The target was tRNA (guanine-N(7)-)-methyltransferase from a Bacteroidota bacterium.

Target sequence: MLTFVGQKLHFPMARKKQRKKDAFFTLPNTFDRKDKKAGSWQEAFARPQPLTLELGCGKAEFSLGMAARYPERNFLGIDLKPDRLHDAAQRALARGLENVAFLCLNLLELDQYFAENEAAEIWITFPDPFPKSRQAKHRMVNPPFLRQYRQVLAPEGTLYYKTDNLDLFHYSLEVFVREPGLHLQALSFDLHADEQVPDFARIETHYEQKFREMGTRINFAAMRFVAP

Starting nanobody, numbered sequentially along the chain: QVQLVESGGGLVRPGGSLRLSCAASGSTKTPYAMGWYRQAPGKQRELVARIRYGGSTDYADSVKGRFTISRDNAKNAVYLQMNSLKPEDTAVYYCNADNRVRGGLDYWGQGTQVTVSS

Predicted structure:
């Protein structure tokens, strides 16, 4: 808010965002493109444990919830925007969670920063829809990205997917069905009412809670790549 | 590349106090955890106190209530206030930092001697 008398006004949101971007890279549980850890991501955690990646994690509420519930697993939240990851990284440290870390990375580079078979699981949570046909190459579910996921996932590894966006979900299912070697393991159009879905899939994000309060159902799929 | 520099050791009578200090330099990242270990002649190195980025602490049973660890994240520094010192506290005290930057390797200082003697 501007004043009438000689005072400088700084918009708090812009300064807060810049401070979060700057601070992210100083935290002990944060990584970026300079951290060439392909094949050695286990060393970013207190213990060598099965690694789960959350792609496009935003504020990483899902990864934080999973890390708190499953101390015998390691979680890496990946997002392009360090300001989105900053609060999650600080909360993990304040809570003493040693099994969750955060990576600022463009997903086009995923196969350069992970070795073959390095992830036990991959989660895609509420990805941006990119609704126009020319934007399809940016969707996190498309054939080139699926081939990267196949490379990074361990044998018997699972690709998990959840979204509120039904149109995107239908598109994603068509891509999954057409991808050679990808086998659908579970499917639900109402995740939070479906007792056949594993309980961990219901760990909510803040946005997920809002969708449920509005009556919006969450769609879920689990898939594996079939070994030759 | 990370360097840890300890200070504050010395000779003190039983019941006395010392304050150890350690600062980490050579890294842009704040350590995940910092702490103090000690090694007496003929014994294995043992944890004395550890403090994490968020402030949670661990203490060896033998020092609980007498030693207090604290940390300044902005300075990458850790401090150990040692009160009611006993002859069995005599040891070389080593600063430790867990940065998890390269291979999960810990960093150690060269140590500072603490001697509790009449």
């Amino acid at each position: 808010m501007l004043t009438f008398v000689g005072q400088k006004l700084h918009f708090p949101m812009a300064r807060k965002k810049q401070r979060k971007k700057d601070a992210f890279f100083t935290l002990p549980n944060t990584f970026d493109r300079k951290d060439k850890k392909a094949g050695s991501w286990q060393e970013a955690f207190a213990r060598p444990q099965p690694l789960t990646l959350e792609l496009g994690c935003g504020k990483a509420e899902f990864s934080l919830g999973m890390a708190a519930r499953y101390p015998e697993r390691n979680f890496l939240g990946i997002d392009l925007k360090p300001d989105r990851l900053h609060d999650a990284a600080q909360r993990a440290l304040a809570r003493g969670l040693e099994n969750v870390a955060f990576l600022c990375l463009n997903l086009l580079e995923l196969d350069q920063y992970f070795a073959e078979n390095e992830a036990a699981e991959i989660w895609i949570t509420f990805p941006d829809p990119f609704p126009k046909s020319r934007q399809a190459k940016h969707r996190m579910v498309n054939p080139p990205f699926l081939r990267q996921y196949r490379q990074v996932l361990a044998p018997e590894g699972t690709l998990y997917y959840k979204t509120d966006n039904l149109d995107l979900f239908h598109y994603s299912l068509e891509v999954f069905v057409r991808e050679p070697g990808l086998h659908l393991q579970a499917l639900s159009f109402d995740l939070h009412a479906d007792e056949q879905v594993p309980d961990f899939a219901r760990i909510e994000t803040h946005y997920e809670q809002k969708f449920r309060e509005m009556g919006t159902r969450i769609n879920f799929a689990a898939m594996r790549f079939v070994a030759p | 590349q990370v360097q840890l520099v300890e200070s504050g050791g010395g000779l003190v009578r039983p019941g006395g106090s010392l304050r150890l200090s350690c600062a980490a330099s050579g890294s842009t990242k704040t350590p995940y955890a910092m702490g103090w270990y000690r090694q007496a002649p003929g014994k294995q190195r043992e944890l004395v106190a550890r403090i994490r980025y968020g402030g949670s602490t661990d203490y060896a049973d033998s020092v609980k209530g007498r030693f207090t660890i604290s940390r300044d994240n902005a300075k990458n520094a850790v401090y150990l206030q040692m009160n009611s010192l006993k002859p069995e506290d005599t040891a070389v005290y080593y600063c430790n930092a867990d940065n998890r930057v390269r291979g999960g390797l810990d960093y150690w200082g060269q140590g500072t001697q603490v001697t509790v003697s009449s």

All structures and binding outcomes were computed predictions of the interface, and none was tested by experiment.

The first variant, K29L/R100S, had much weaker predicted binding than the starting binder. In CDR1, K29 had hydrogen-bonded to the backbone of target F25, L27 and T30 and to the T30 side chain. In CDR3, R100 had rested against target F45 and A46 and formed a salt bridge with E98. Leucine cannot donate side-chain hydrogen bonds and serine has no charge, so either loss might explain why the variant could not be placed reliably.

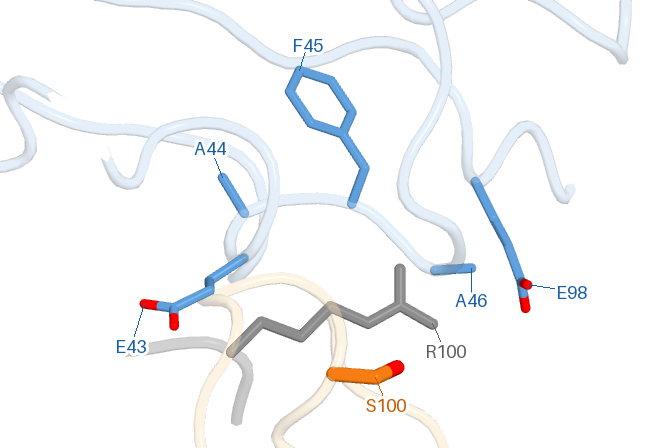
R100S is overlaid on the earlier pose near target F45, A46 and E98, with the old side chain gray, the new one orange and target residues blue. Here and below, any dashes link polar atoms that lie close in one sampled model; the text counts only contacts that most of the models share.

T28V/V101L left predicted binding about the same, and the starting design remained the running best. Binder position 28 only grazed target T26 with either side chain. In CDR3, L101 exchanged a marginal contact with target K37 for packing against F45. Binder R102 gained contacts with the target T30 backbone and F31, while binder Y32 lost its packing on target P28, so gains and losses may have cancelled.

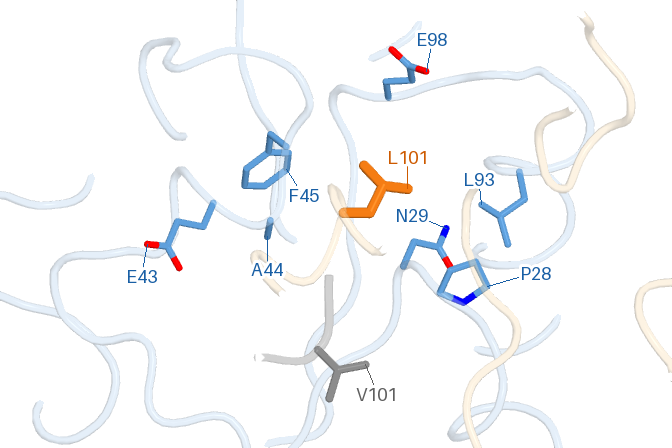
V101L is shown in the new pose near target E43, A44 and F45.

Predicted binding was weaker with Y32I/Y53F/R100N. Binder Y32 had lain against target P28, L93 and E98, and Y53 in CDR2 against target L27, P28 and L93. The replacements removed an aromatic ring, a hydroxyl and the charge of R100 together, and without a dependable pose their effects could not be separated.

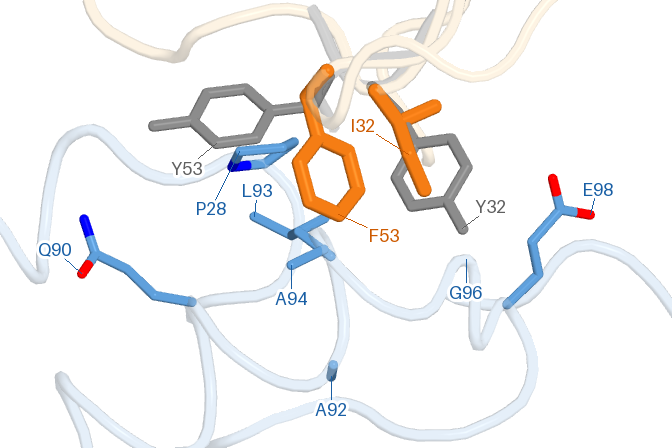
Y32I and Y53F are overlaid on the earlier pose near target P28, L93 and E98.

K29L/V101D made predicted binding much weaker and gave no reliable pose. The binder again lost the lysine amine that had bonded to the target backbone, this time with R100 intact, which pointed to K29 as an anchor. A negative charge at binder position 101, near target E43, may also have been unfavorable.

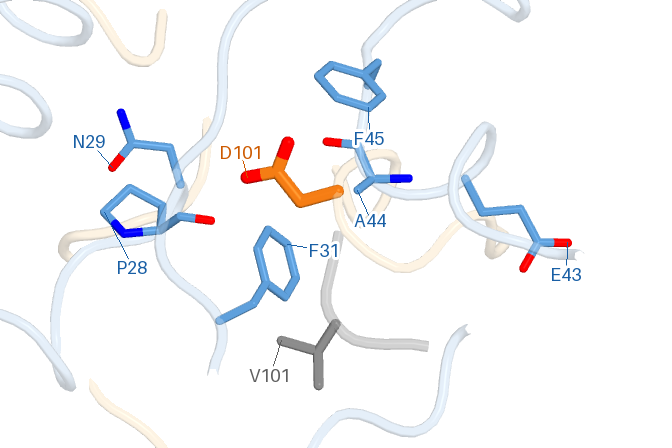
V101D is overlaid on the earlier pose near target F31, E43 and F45.

With T30I/P31F/R100G, predicted binding was stronger, and this variant became the running best. Binder I30 kept the main-chain hydrogen bond to target T26 and added packing against that residue, while binder F31, like the proline before it, only brushed target P28. G100 gave up the salt bridge to target E98 and most contact with F45 and A46, so the arginine was dispensable in this setting. The added nonpolar contact or a more flexible CDR3 may have compensated.

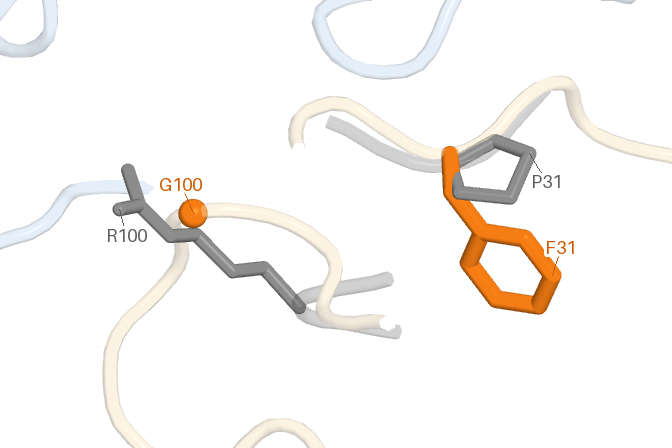
R100G and P31F are shown in the new pose.

Y32H/G54R gave much weaker predicted binding. In the running best, Y32 both packed on the target and hydrogen-bonded to its E98, and the smaller histidine may not have managed both. Arginine also put bulk and charge where binder G54 had skimmed the nonpolar target residues L93 and A94. No trustworthy pose was available to distinguish these explanations.

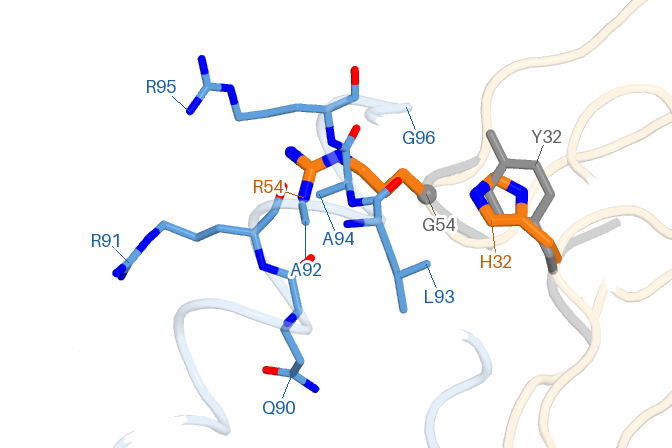
Y32H and G54R are overlaid on the earlier pose near target L93, A94 and R95.

T57A/N99Q strengthened predicted binding, and both replacements were carried forward. Position 57 in CDR2 had no persistent target contact before or after, and position 99 in CDR3 stayed at the fringe of target P28. The contacts did not explain the gain.

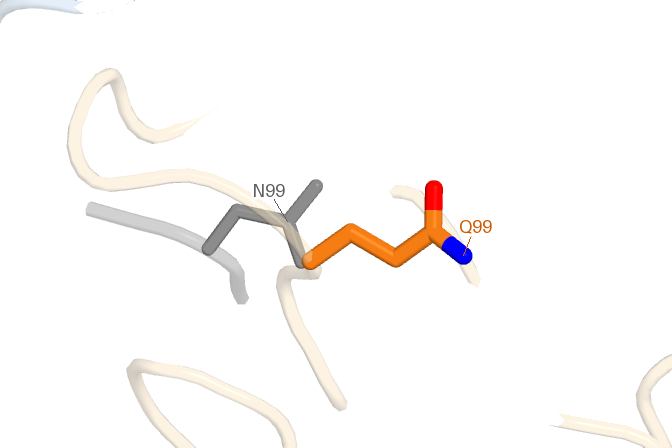
The binder replacement N99Q is shown in close-up.

For Y32R/R102Y, predicted binding was much weaker and the pose uncertain. Binder R102 had hydrogen-bonded to the backbone of target Q42 and lain along E43, an acidic setting suited to arginine. Its loss probably mattered, as did that of the flat Y32 ring against target P28 and L93, although neither was tested alone.

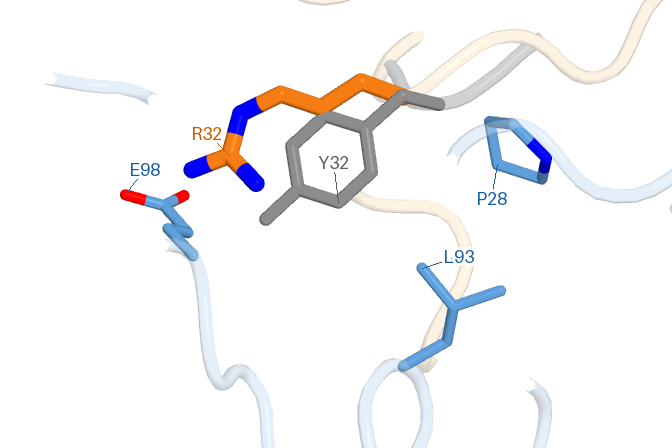
Y32R is overlaid on the earlier pose near target P28, L93 and E98.

The CDR1 variant I30P/F31I was predicted to bind much more weakly. Binder I30 had held target T26 through packing and a main-chain hydrogen bond, whereas binder F31 had made little contact. Proline lacks an amide hydrogen and restricts the backbone, so it may have disrupted this pairing and displaced the neighboring K29. No reliable pose emerged to confirm this.

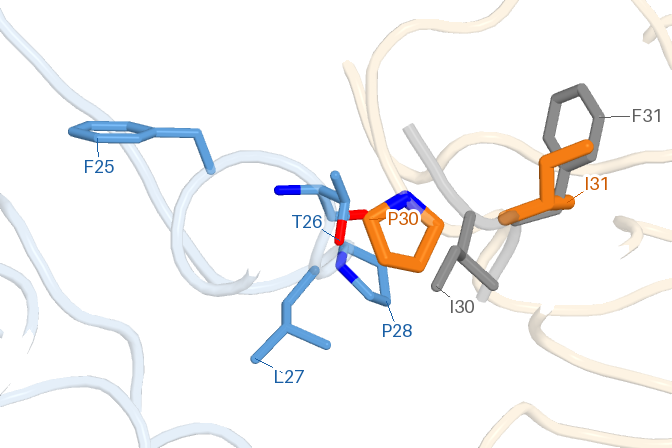
I30P and F31I are overlaid on the earlier pose near target F25, T26, L27 and P28.

Removing two hydroxyls with Y32F/Y53F weakened predicted binding. Both rings kept their packing partners, but F32 could not hydrogen-bond to target E98. In CDR3, V101 exchanged target A46 and E98 for A44, and binder R102 gained a main-chain bond to target F45. Reduced engagement of E98 was a plausible cause.

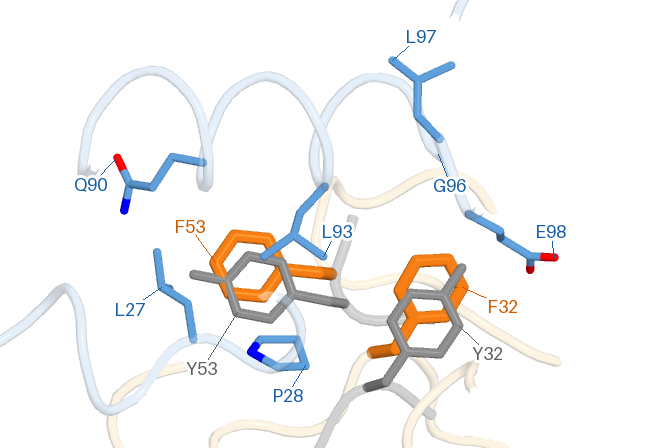
Y32F and Y53F are shown with target L27, P28, L93 and E98.

Predicted binding was also weaker for G54I/Q99I. Binder I54 gained packing against target L93 and A94, and binder I99 still scarcely reached target P28, but the salt bridge between binder R52 and target E98 disappeared. A branched residue in place of glycine may have shifted CDR2, costing more than the new packing supplied.

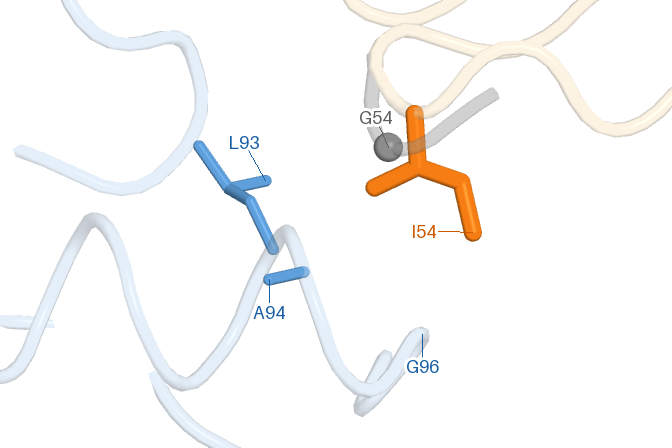
G54I is shown with target L93, A94 and G96.

Y53P/D98Q produced stronger predicted binding and became the running best. Binder P53 kept contact with target L93 but not L27 or P28, and binder position 98 had no lasting contact in either form. Binder R102 gained packing and a backbone hydrogen bond at target A46. An indirect effect of D98Q on CDR3 was possible, but the variant did not isolate it.

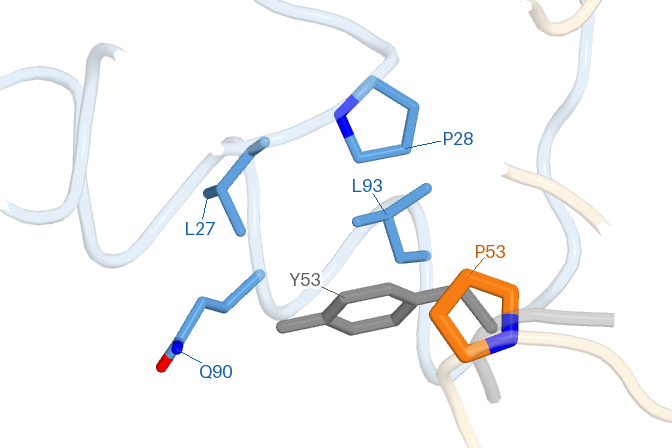
Y53P is shown with target L27, P28, Q90 and L93.

Y32K/R102Y led to much weaker predicted binding, with no dependable placement. Binder R102 had by then been bonding to the backbone of target Q42, F45 and A46, a network that tyrosine could hardly reproduce. At binder position 32, lysine, like arginine earlier, offered a charge complementary to target E98 but no ring to cover P28 and L93.

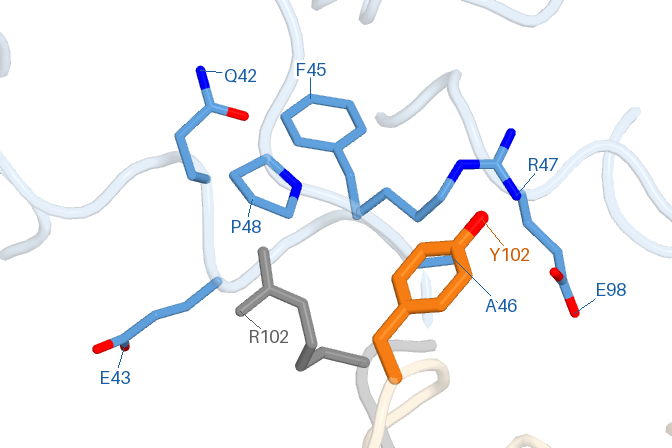
R102Y is overlaid on the earlier pose near target Q42, E43, F45 and A46.

With S56R/Q99W/G103R, predicted binding was weaker. Binder positions 56 and 103 formed no stable contacts before or after, and even tryptophan at 99 only grazed target P28. The larger side chains added no interactions, and the contacts left the decline unexplained.

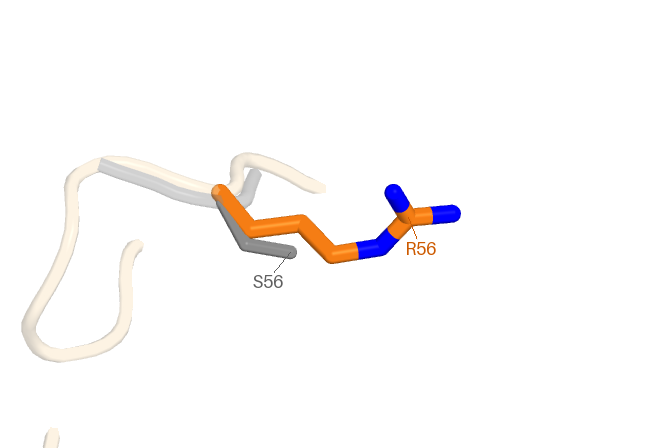
The binder replacement S56R is shown in close-up.

Much weaker predicted binding followed K29F/P53V, which could not be positioned with confidence. Phenylalanine could not replace the hydrogen bonds from binder K29 to target F25, L27 and T30, in line with both K29L variants. Replacing binder P53, which had rested on target L93, may have contributed.

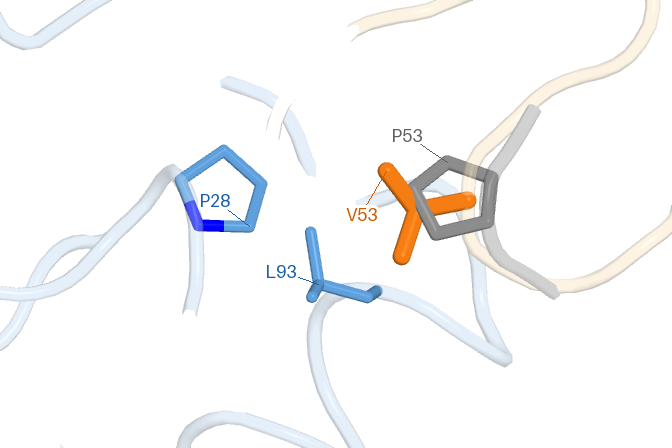
P53V is overlaid on the earlier pose near target P28 and L93.

V101I/R102Y greatly weakened predicted binding. Binder I101 kept the packing of valine against target F45, A46 and E98 and also reached N29. Binder Y102, however, retained only packing on target E43 and lost every hydrogen bond to the target backbone. With Y32 unchanged here, this was the clearest indication that the arginine mattered.

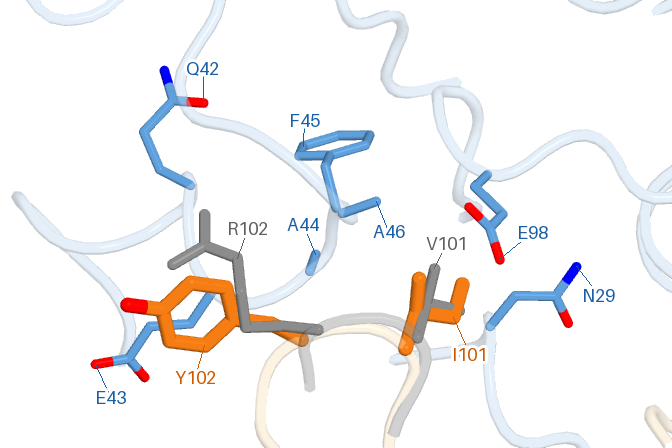
V101I and R102Y are shown with target N29, Q42, E43, F45, A46 and E98.

Predicted binding became stronger with P53Y/L105P, and both replacements were kept. The restored binder Y53 regained target L27 and P28 alongside L93, while position 105 in CDR3 remained without steady contact. The ring's broader coverage of this nonpolar patch may have helped, as may stiffening of the loop by proline.

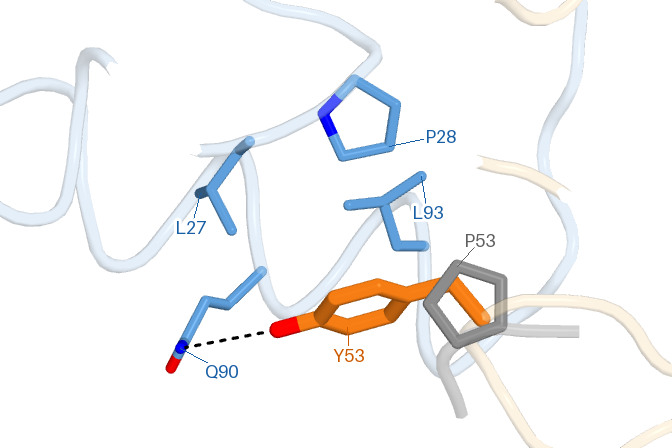
P53Y is shown with target L27, P28, Q90 and L93.

This variant was the best overall. It carried T30I/P31F/T57A/D98Q/N99Q/R100G/L105P and had much stronger predicted binding than the starting design, with a confidently modelled interface.

Final sequence: QVQLVESGGGLVRPGGSLRLSCAASGSTKIFYAMGWYRQAPGKQRELVARIRYGGSADYADSVKGRFTISRDNAKNAVYLQMNSLKPEDTAVYYCNAQQGVRGGPDYWGQGTQVTVSS

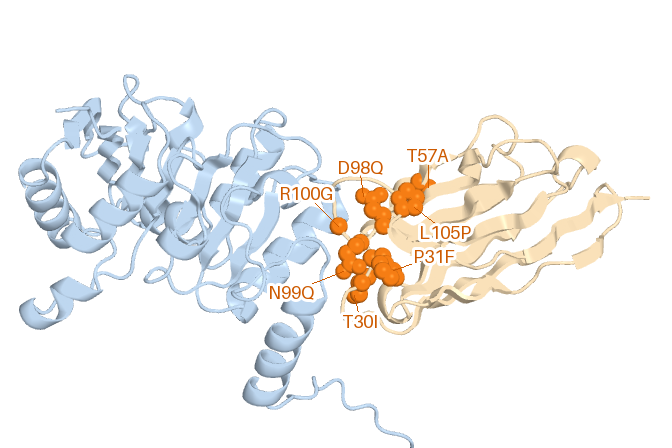
The final complex is shown with the target pale blue, the binder pale orange and the side chains that differ from the start as orange spheres.

The predictions favored a binder that combined hydrogen bonds to the target backbone with coverage of target P28 and L93 and polar partners for E98. In CDR1, this meant lysine at 29 to bond with target F25, L27 and T30, a residue such as isoleucine at 30 to pair with and pack on target T26, and tyrosine at 32 for both its ring and its hydroxyl. In CDR2, R52 supplied the salt bridge to target E98 and Y53 covered the nonpolar patch, although proline was tolerated there. In CDR3, the preference was for an aliphatic residue at 101 against target A46 and E98, and for arginine at 102 to bond with the backbone of target Q42 and F45.

Because replacements always came in combination, the individual penalties were inferred. The predictions disfavored nonpolar residues at binder position 29, proline at 30, replacement of Y32, bulk at 54, an acid at 101 and tyrosine at 102. Extra packing tended not to pay when it came with the loss of the polar contacts made by binder Y32, R52 or R102.